# Substitutions in a minibinder against Paenibacillus pullulanase

A phenylalanine in a surface loop was the most distinctive residue of this site on Paenibacillus pullulanase. It shared the loop with a proline, an isoleucine and a leucine, beside strands bearing several arginines. All structures and binding outcomes here were computational estimates, and none was measured.

Target sequence: MFTIKEYTVETVADPFKILSGERFEFLIDLEVEEDDELHHEAGVKLRVIYAVENGAGRIVKYEFLTADTGKYIDIEMEDDELAMVAQFCDENYGQA

Starting binder, 64 residues: SKEDRRALVQITTIDKNGKARWWSEEVDLKNVIEPLKGKPRAEYIGKDEKGNTIKVILILLPVQ

Structure prediction before any mutation:
């Protein structure tokens, strides 16, 4: 279980027009309880590639990373966590 | 047909310091503007408006 602290979002460039729709890269700072398996002493970030086409969004990729070195953390989100993150991205991709 | 095929696209952004970030996804081949031109793979290298190098690798996936 985690909560969102800060985030950044930017559009992903597609200069060769390979992709359908737009892509947004989120970097999200997480608050994680010390007893959670996701917890890391240096902190945890969530990287999300969010796709939007015709007003419909979906998560294309996500990964948890250590905040200090960006090392991959091999943990999957539960369905309710995925839905919460997808809703967050849908509400915020316009800030890019 | 070619329009029913899928491809794997890998996109790597390399900033001015040489730090690379990448991701990949499957795409319908009909949704790309420059298909593989008959090749099983293609590579494109360019830059974004910030001066980052953008590398795109497109790989035709097998028919299943």

In the starting model, binder Val9, Ile11, Val32, Tyr44, Ile54 and Val56 covered the target loop at Pro15, Phe16, Ile18 and Leu19. The binder's second strand, carrying Arg21, Trp22, Trp23 and Glu25, met the target's strands. Each step was made on the baseline, meaning the best design up to that point, and compared with it.

## Step 1: Y44L

Y44L, in the binder's third strand, was predicted to be beneficial and became part of the baseline. Tyrosine had rested against target Phe16, and leucine kept that contact. An aliphatic side chain may have fitted the ring better while leaving no hydroxyl to accommodate, though the contacts alone did not explain the gain.

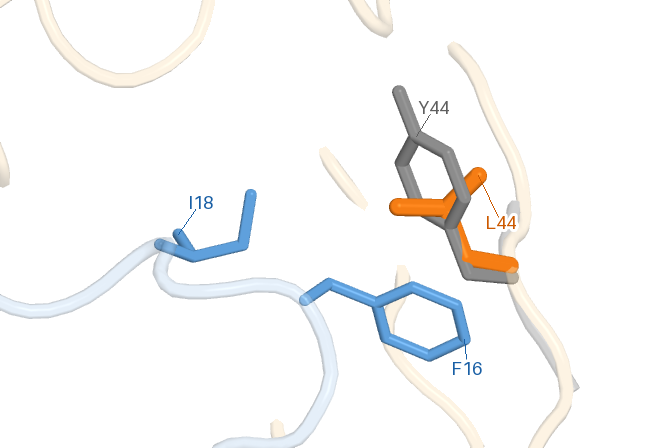
Y44L beside target Phe16 and Ile18, with the old side chain gray, the new one orange and target residues blue. The close-ups each come from a single predicted structure, whose polar contacts are dashed; the text goes by what most predictions agree on, which may be fewer bonds.

## Step 2: R21T and I54F

Together, R21T and I54F ranked lower and were dropped. In the second strand, binder Arg21 had formed a salt bridge with target Glu25, whereas threonine lay against target Arg47. In the fourth strand, Phe54 kept target Pro15 but exchanged Ala13 for Phe16. The backbone hydrogen bond of binder Trp22 also moved from target Arg47 to Lys61. Either the lost charge pair or the added bulk could have been responsible.

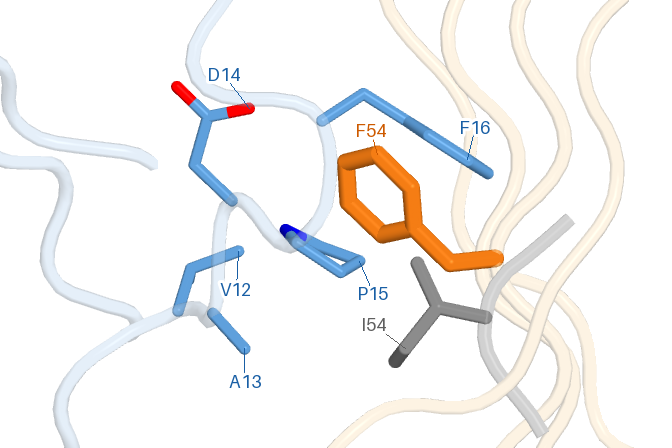
I54F with target Val12, Ala13, Asp14, Pro15 and Phe16.

## Step 3: E25H

With E25H, the modelled interface deteriorated sharply, so glutamate stayed. Binder Glu25 had bridged target Arg23 and Arg58 while touching Leu19 and Val60. The variant could not be placed reliably on the target, leaving no new contacts to interpret. A bulky, mostly neutral histidine was presumably a poor replacement for a carboxylate between two positive charges.

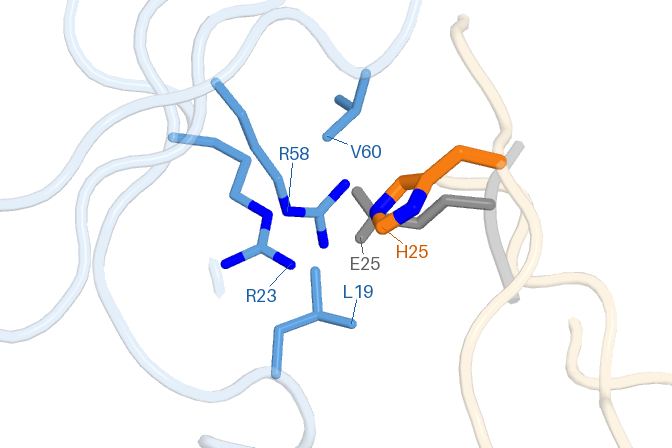
E25H with target Leu19, Arg23, Arg58 and Val60.

## Step 4: I54V

I54V was predicted to be neutral, and the baseline did not change. Valine, one carbon shorter, still reached target Pro15 but no longer Ala13. Binder Asp48 picked up a contact with that alanine, which may have offset the loss.

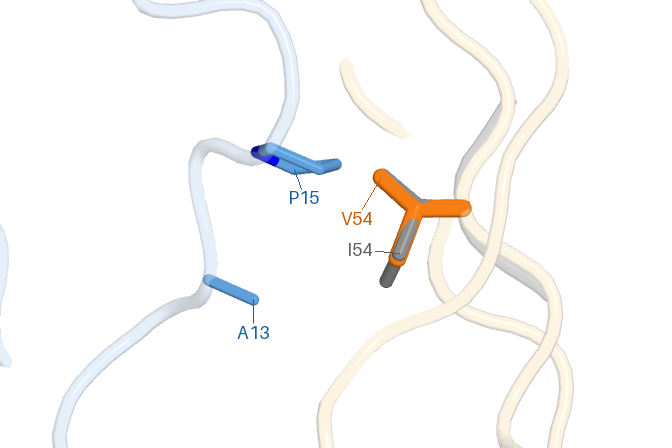
I54V next to target Ala13 and Pro15.

## Step 5: W23F

The second-strand substitution W23F was expected to enhance affinity and was carried forward. Tryptophan had sat among target Val12, Leu19, Arg23 and Ile49. Phenylalanine retained those partners and added Lys61, to which binder Trp22 also gained a backbone hydrogen bond. The smaller ring probably let the strand settle more closely against this largely nonpolar patch.

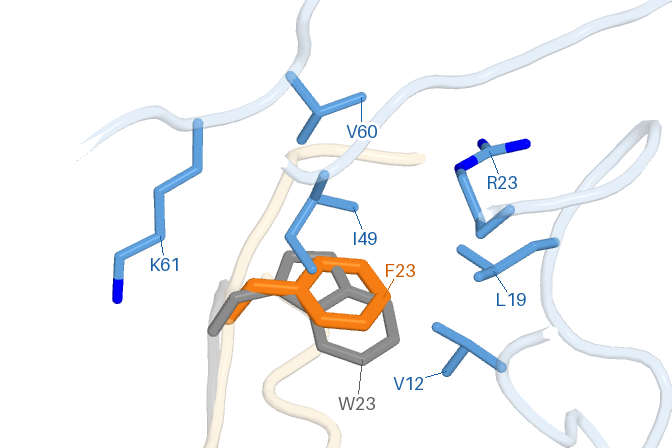
W23F among target Val12, Leu19, Arg23, Ile49, Val60 and Lys61.

## Step 6: E25R

E25R was predicted to be deleterious and was set aside. The new arginine still touched target Val60, but the salt bridges to target Arg23 and Arg58 were gone, as was its contact with Leu19. Its positive charge now lay near Arg58, so repulsion had likely replaced attraction.

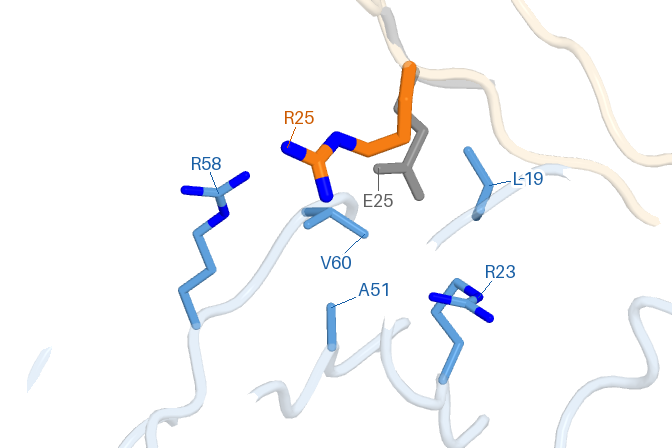
E25R with target Leu19, Arg23, Ala51, Arg58 and Val60.

## Step 7: F23I

F23I ranked about level with the baseline, which kept phenylalanine. Isoleucine held on to target Val12, Arg23 and Ile49 but gave up Leu19 and Lys61, and binder Trp22 lost its hydrogen bond to Lys61. New contacts, such as binder Ile11 with target Asp14, may have compensated. The patch apparently accepted a hydrophobic side chain without a ring.

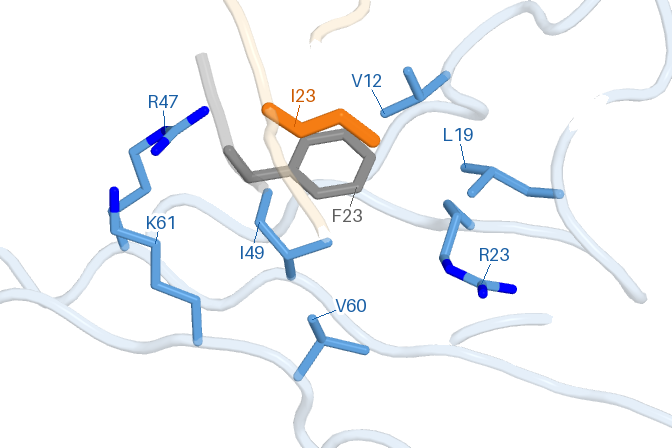
F23I among target Val12, Leu19, Arg23, Arg47, Ile49, Val60 and Lys61.

## Step 8: K50H

K50H, in a binder loop, left predicted affinity essentially unchanged and was not adopted. Lysine had paired with target Glu10, while histidine found no lasting partner. That salt bridge seemed to contribute little, as is common where water competes for charges on flexible loops.

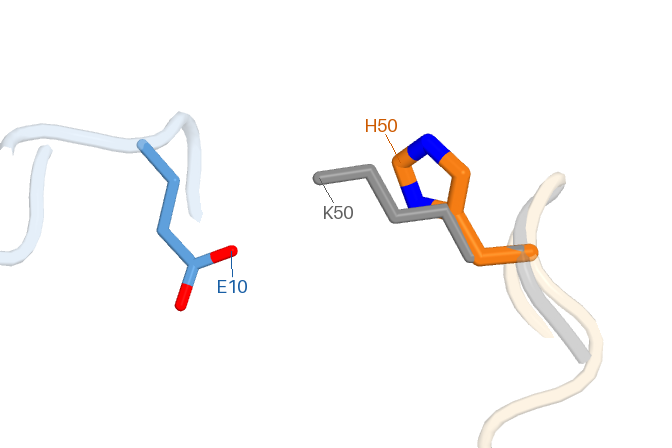
K50H and target Glu10.

## Step 9: F23R

F23R was expected to reduce affinity greatly and was discarded. Of phenylalanine's packing partners, the binder's arginine kept only target Ile49, and it brought its charge close to the target's own Arg23. Binder Trp22 also lost its hydrogen bond to target Arg47, and binder Glu25 its bridge to target Arg58. A positive charge in this patch appeared to unsettle much of the strand.

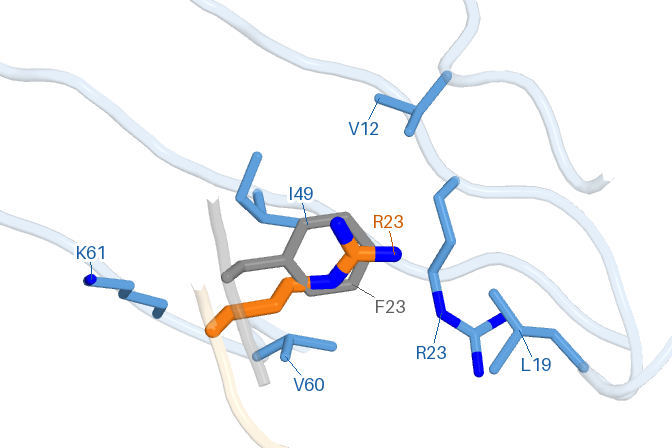
F23R among target Val12, Leu19, Arg23, Ile49, Val60 and Lys61.

## Step 10: W22D

The prediction for W22D was neutral, so tryptophan remained. Aspartate preserved the backbone hydrogen bonds to target Arg47 and Lys61 and added a salt bridge to the latter. The position probably worked mainly through its backbone, which would explain why such different side chains fared alike.

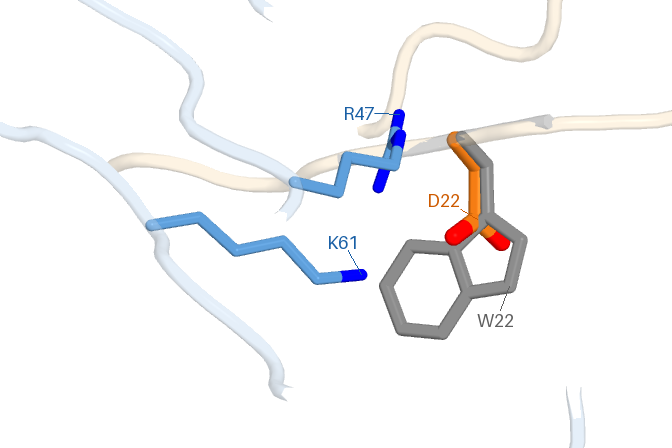
W22D beside target Arg47 and Lys61.

## Step 11: D28P and I54V

When D28P and I54V were combined, the modelled interface improved, and both entered the baseline. Neither aspartate nor proline at binder position 28, in the second strand, made a persistent target contact. Val54 again kept target Pro15 and lost Ala13, while binder Val32 lost touch with target Ile18.

These contacts did not explain the gain. Since I54V had been neutral on an earlier baseline, proline may have helped by restricting the backbone, but D28P was never tested alone.

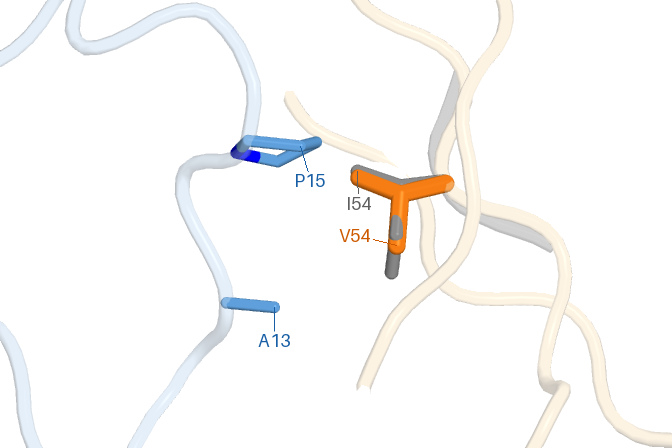
I54V with target Ala13 and Pro15.

## Step 12: N31D

N31D, in the binder's helix, made no appreciable difference to the ranking and was not retained. Asparagine had hydrogen-bonded to the backbone of target Ile18. Aspartate, which lacks the amide donor, only grazed target Ile18 and Ser20, suggesting that the bond was dispensable.

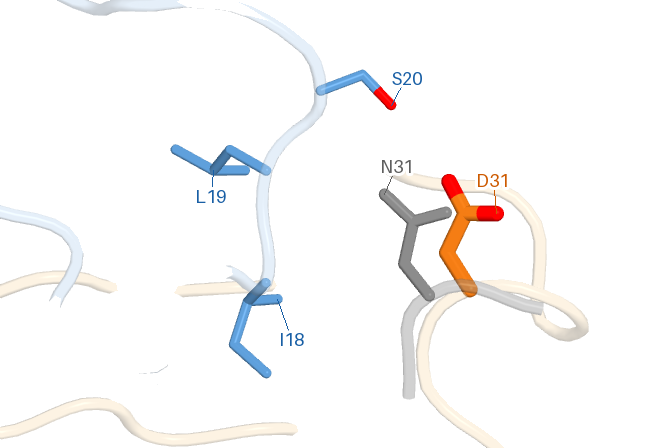
N31D near target Ile18, Leu19 and Ser20.

## Step 13: I11F

In the first strand, I11F was predicted to be neutral, and isoleucine stayed. The larger ring extended the contact from target Leu19 to Asp14 and Ile18 as well. Binder Val32 regained target Ile18, but binder Phe23 lost target Arg23. The extra bulk may have redistributed the packing without improving it.

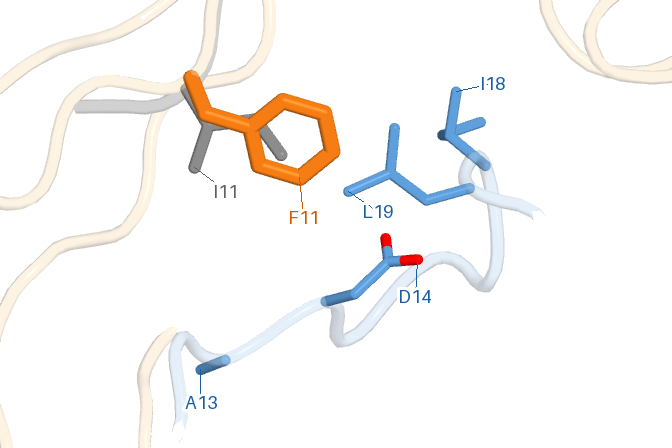
I11F with target Ala13, Asp14, Ile18 and Leu19.

## Step 14: L44E and L58R

The variant with L44E and L58R ranked far lower, and neither substitution was kept. Binder Leu44 had covered target Phe16, and Leu58, in the fourth strand, had covered target Ile18. Neither charged replacement held a contact, and binder Val56 lost Phe16 too. The nonpolar loop likely offered nothing to repay the cost of stripping water from charges, though the two effects could not be separated.

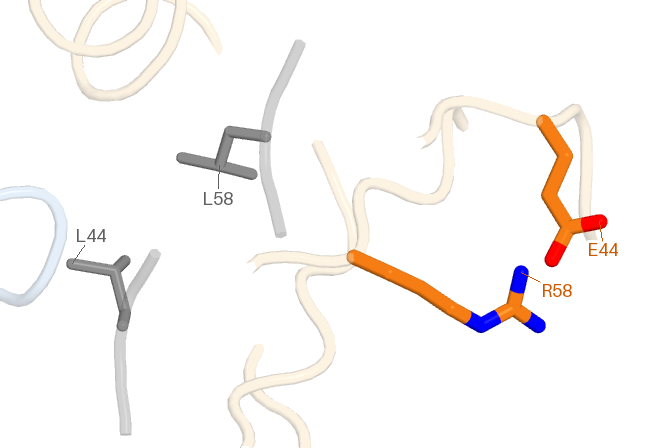
L44E and L58R, with the old binder superimposed on the new pose.

## Step 15: E25N

E25N was expected to reduce affinity, so the baseline stood. Asparagine touched target Leu19 and hydrogen-bonded to target Arg23, but lacked the salt bridges and the Val60 contact. Taken with the histidine and arginine variants, this suggested that the position needed negative charge, and perhaps glutamate's reach, beyond simple polarity.

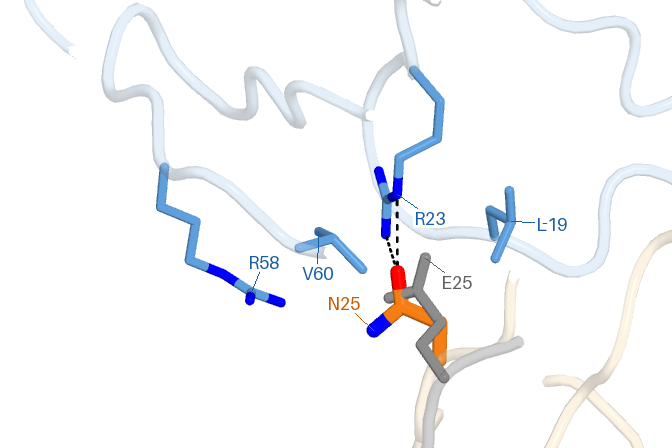
E25N with target Leu19, Arg23, Arg58 and Val60.

## Step 16: N31I

With N31I, the modelled interface was about as good as before, and asparagine was retained. Isoleucine replaced the hydrogen bond to the backbone of target Ile18 with nonpolar packing on that residue, while binder Leu58 lost its contact there. The exchange appeared roughly even.

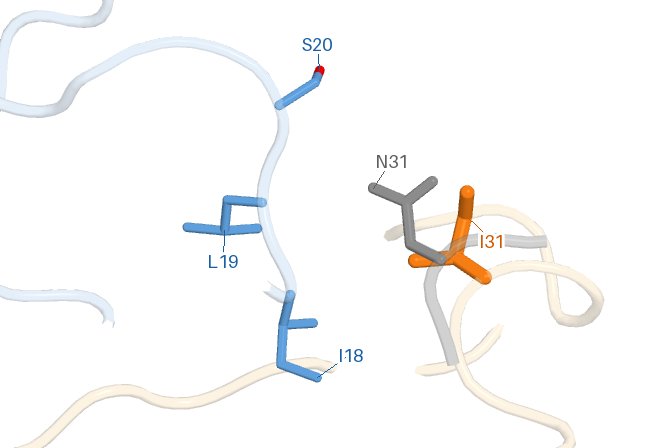
N31I near target Ile18, Leu19 and Ser20.

## The design with Y44L, W23F, D28P and I54V

The best design overall came from step 11 and carried Y44L, W23F, D28P and I54V. It ranked far higher than the start, and its interface was predicted with confidence.

Final sequence: SKEDRRALVQITTIDKNGKARWFSEEVPLKNVIEPLKGKPRAELIGKDEKGNTVKVILILLPVQ

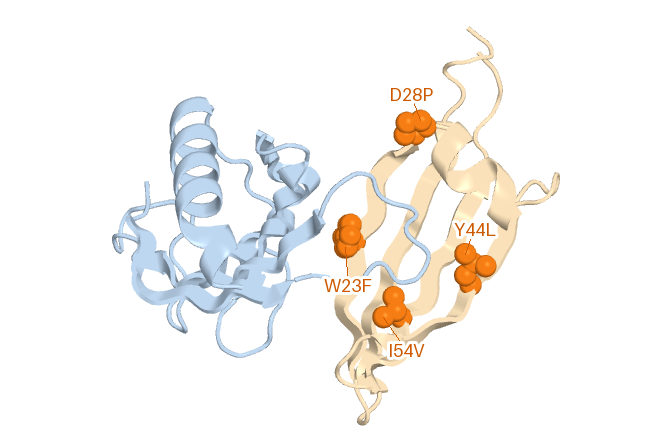
The whole final complex, with the target pale blue, the binder pale orange and side chains that differ from the start as orange spheres.

## What this target wanted from a binder

The predictions favored hydrophobic cover for the target loop: binder Leu44 and Val56 on target Phe16, Val9 and Leu58 on target Ile18, Ile11 on target Leu19, and Val54 on target Pro15. Along the binder's second strand, they favored glutamate at position 25, facing target Arg23 and Arg58, and a hydrophobic residue smaller than tryptophan at position 23, either phenylalanine or isoleucine. Position 22 supplied a backbone hydrogen bond to target Arg47. Binder Arg21 paired with target Glu25, although its contribution was never isolated.

Binder positions 11, 22, 31 and 50 tolerated the alternatives tried, with no predicted gain. The changes to avoid, according to the models, were removing the acid at position 25, placing a positive charge at position 23, charging positions 44 and 58 together, and combining R21T with I54F.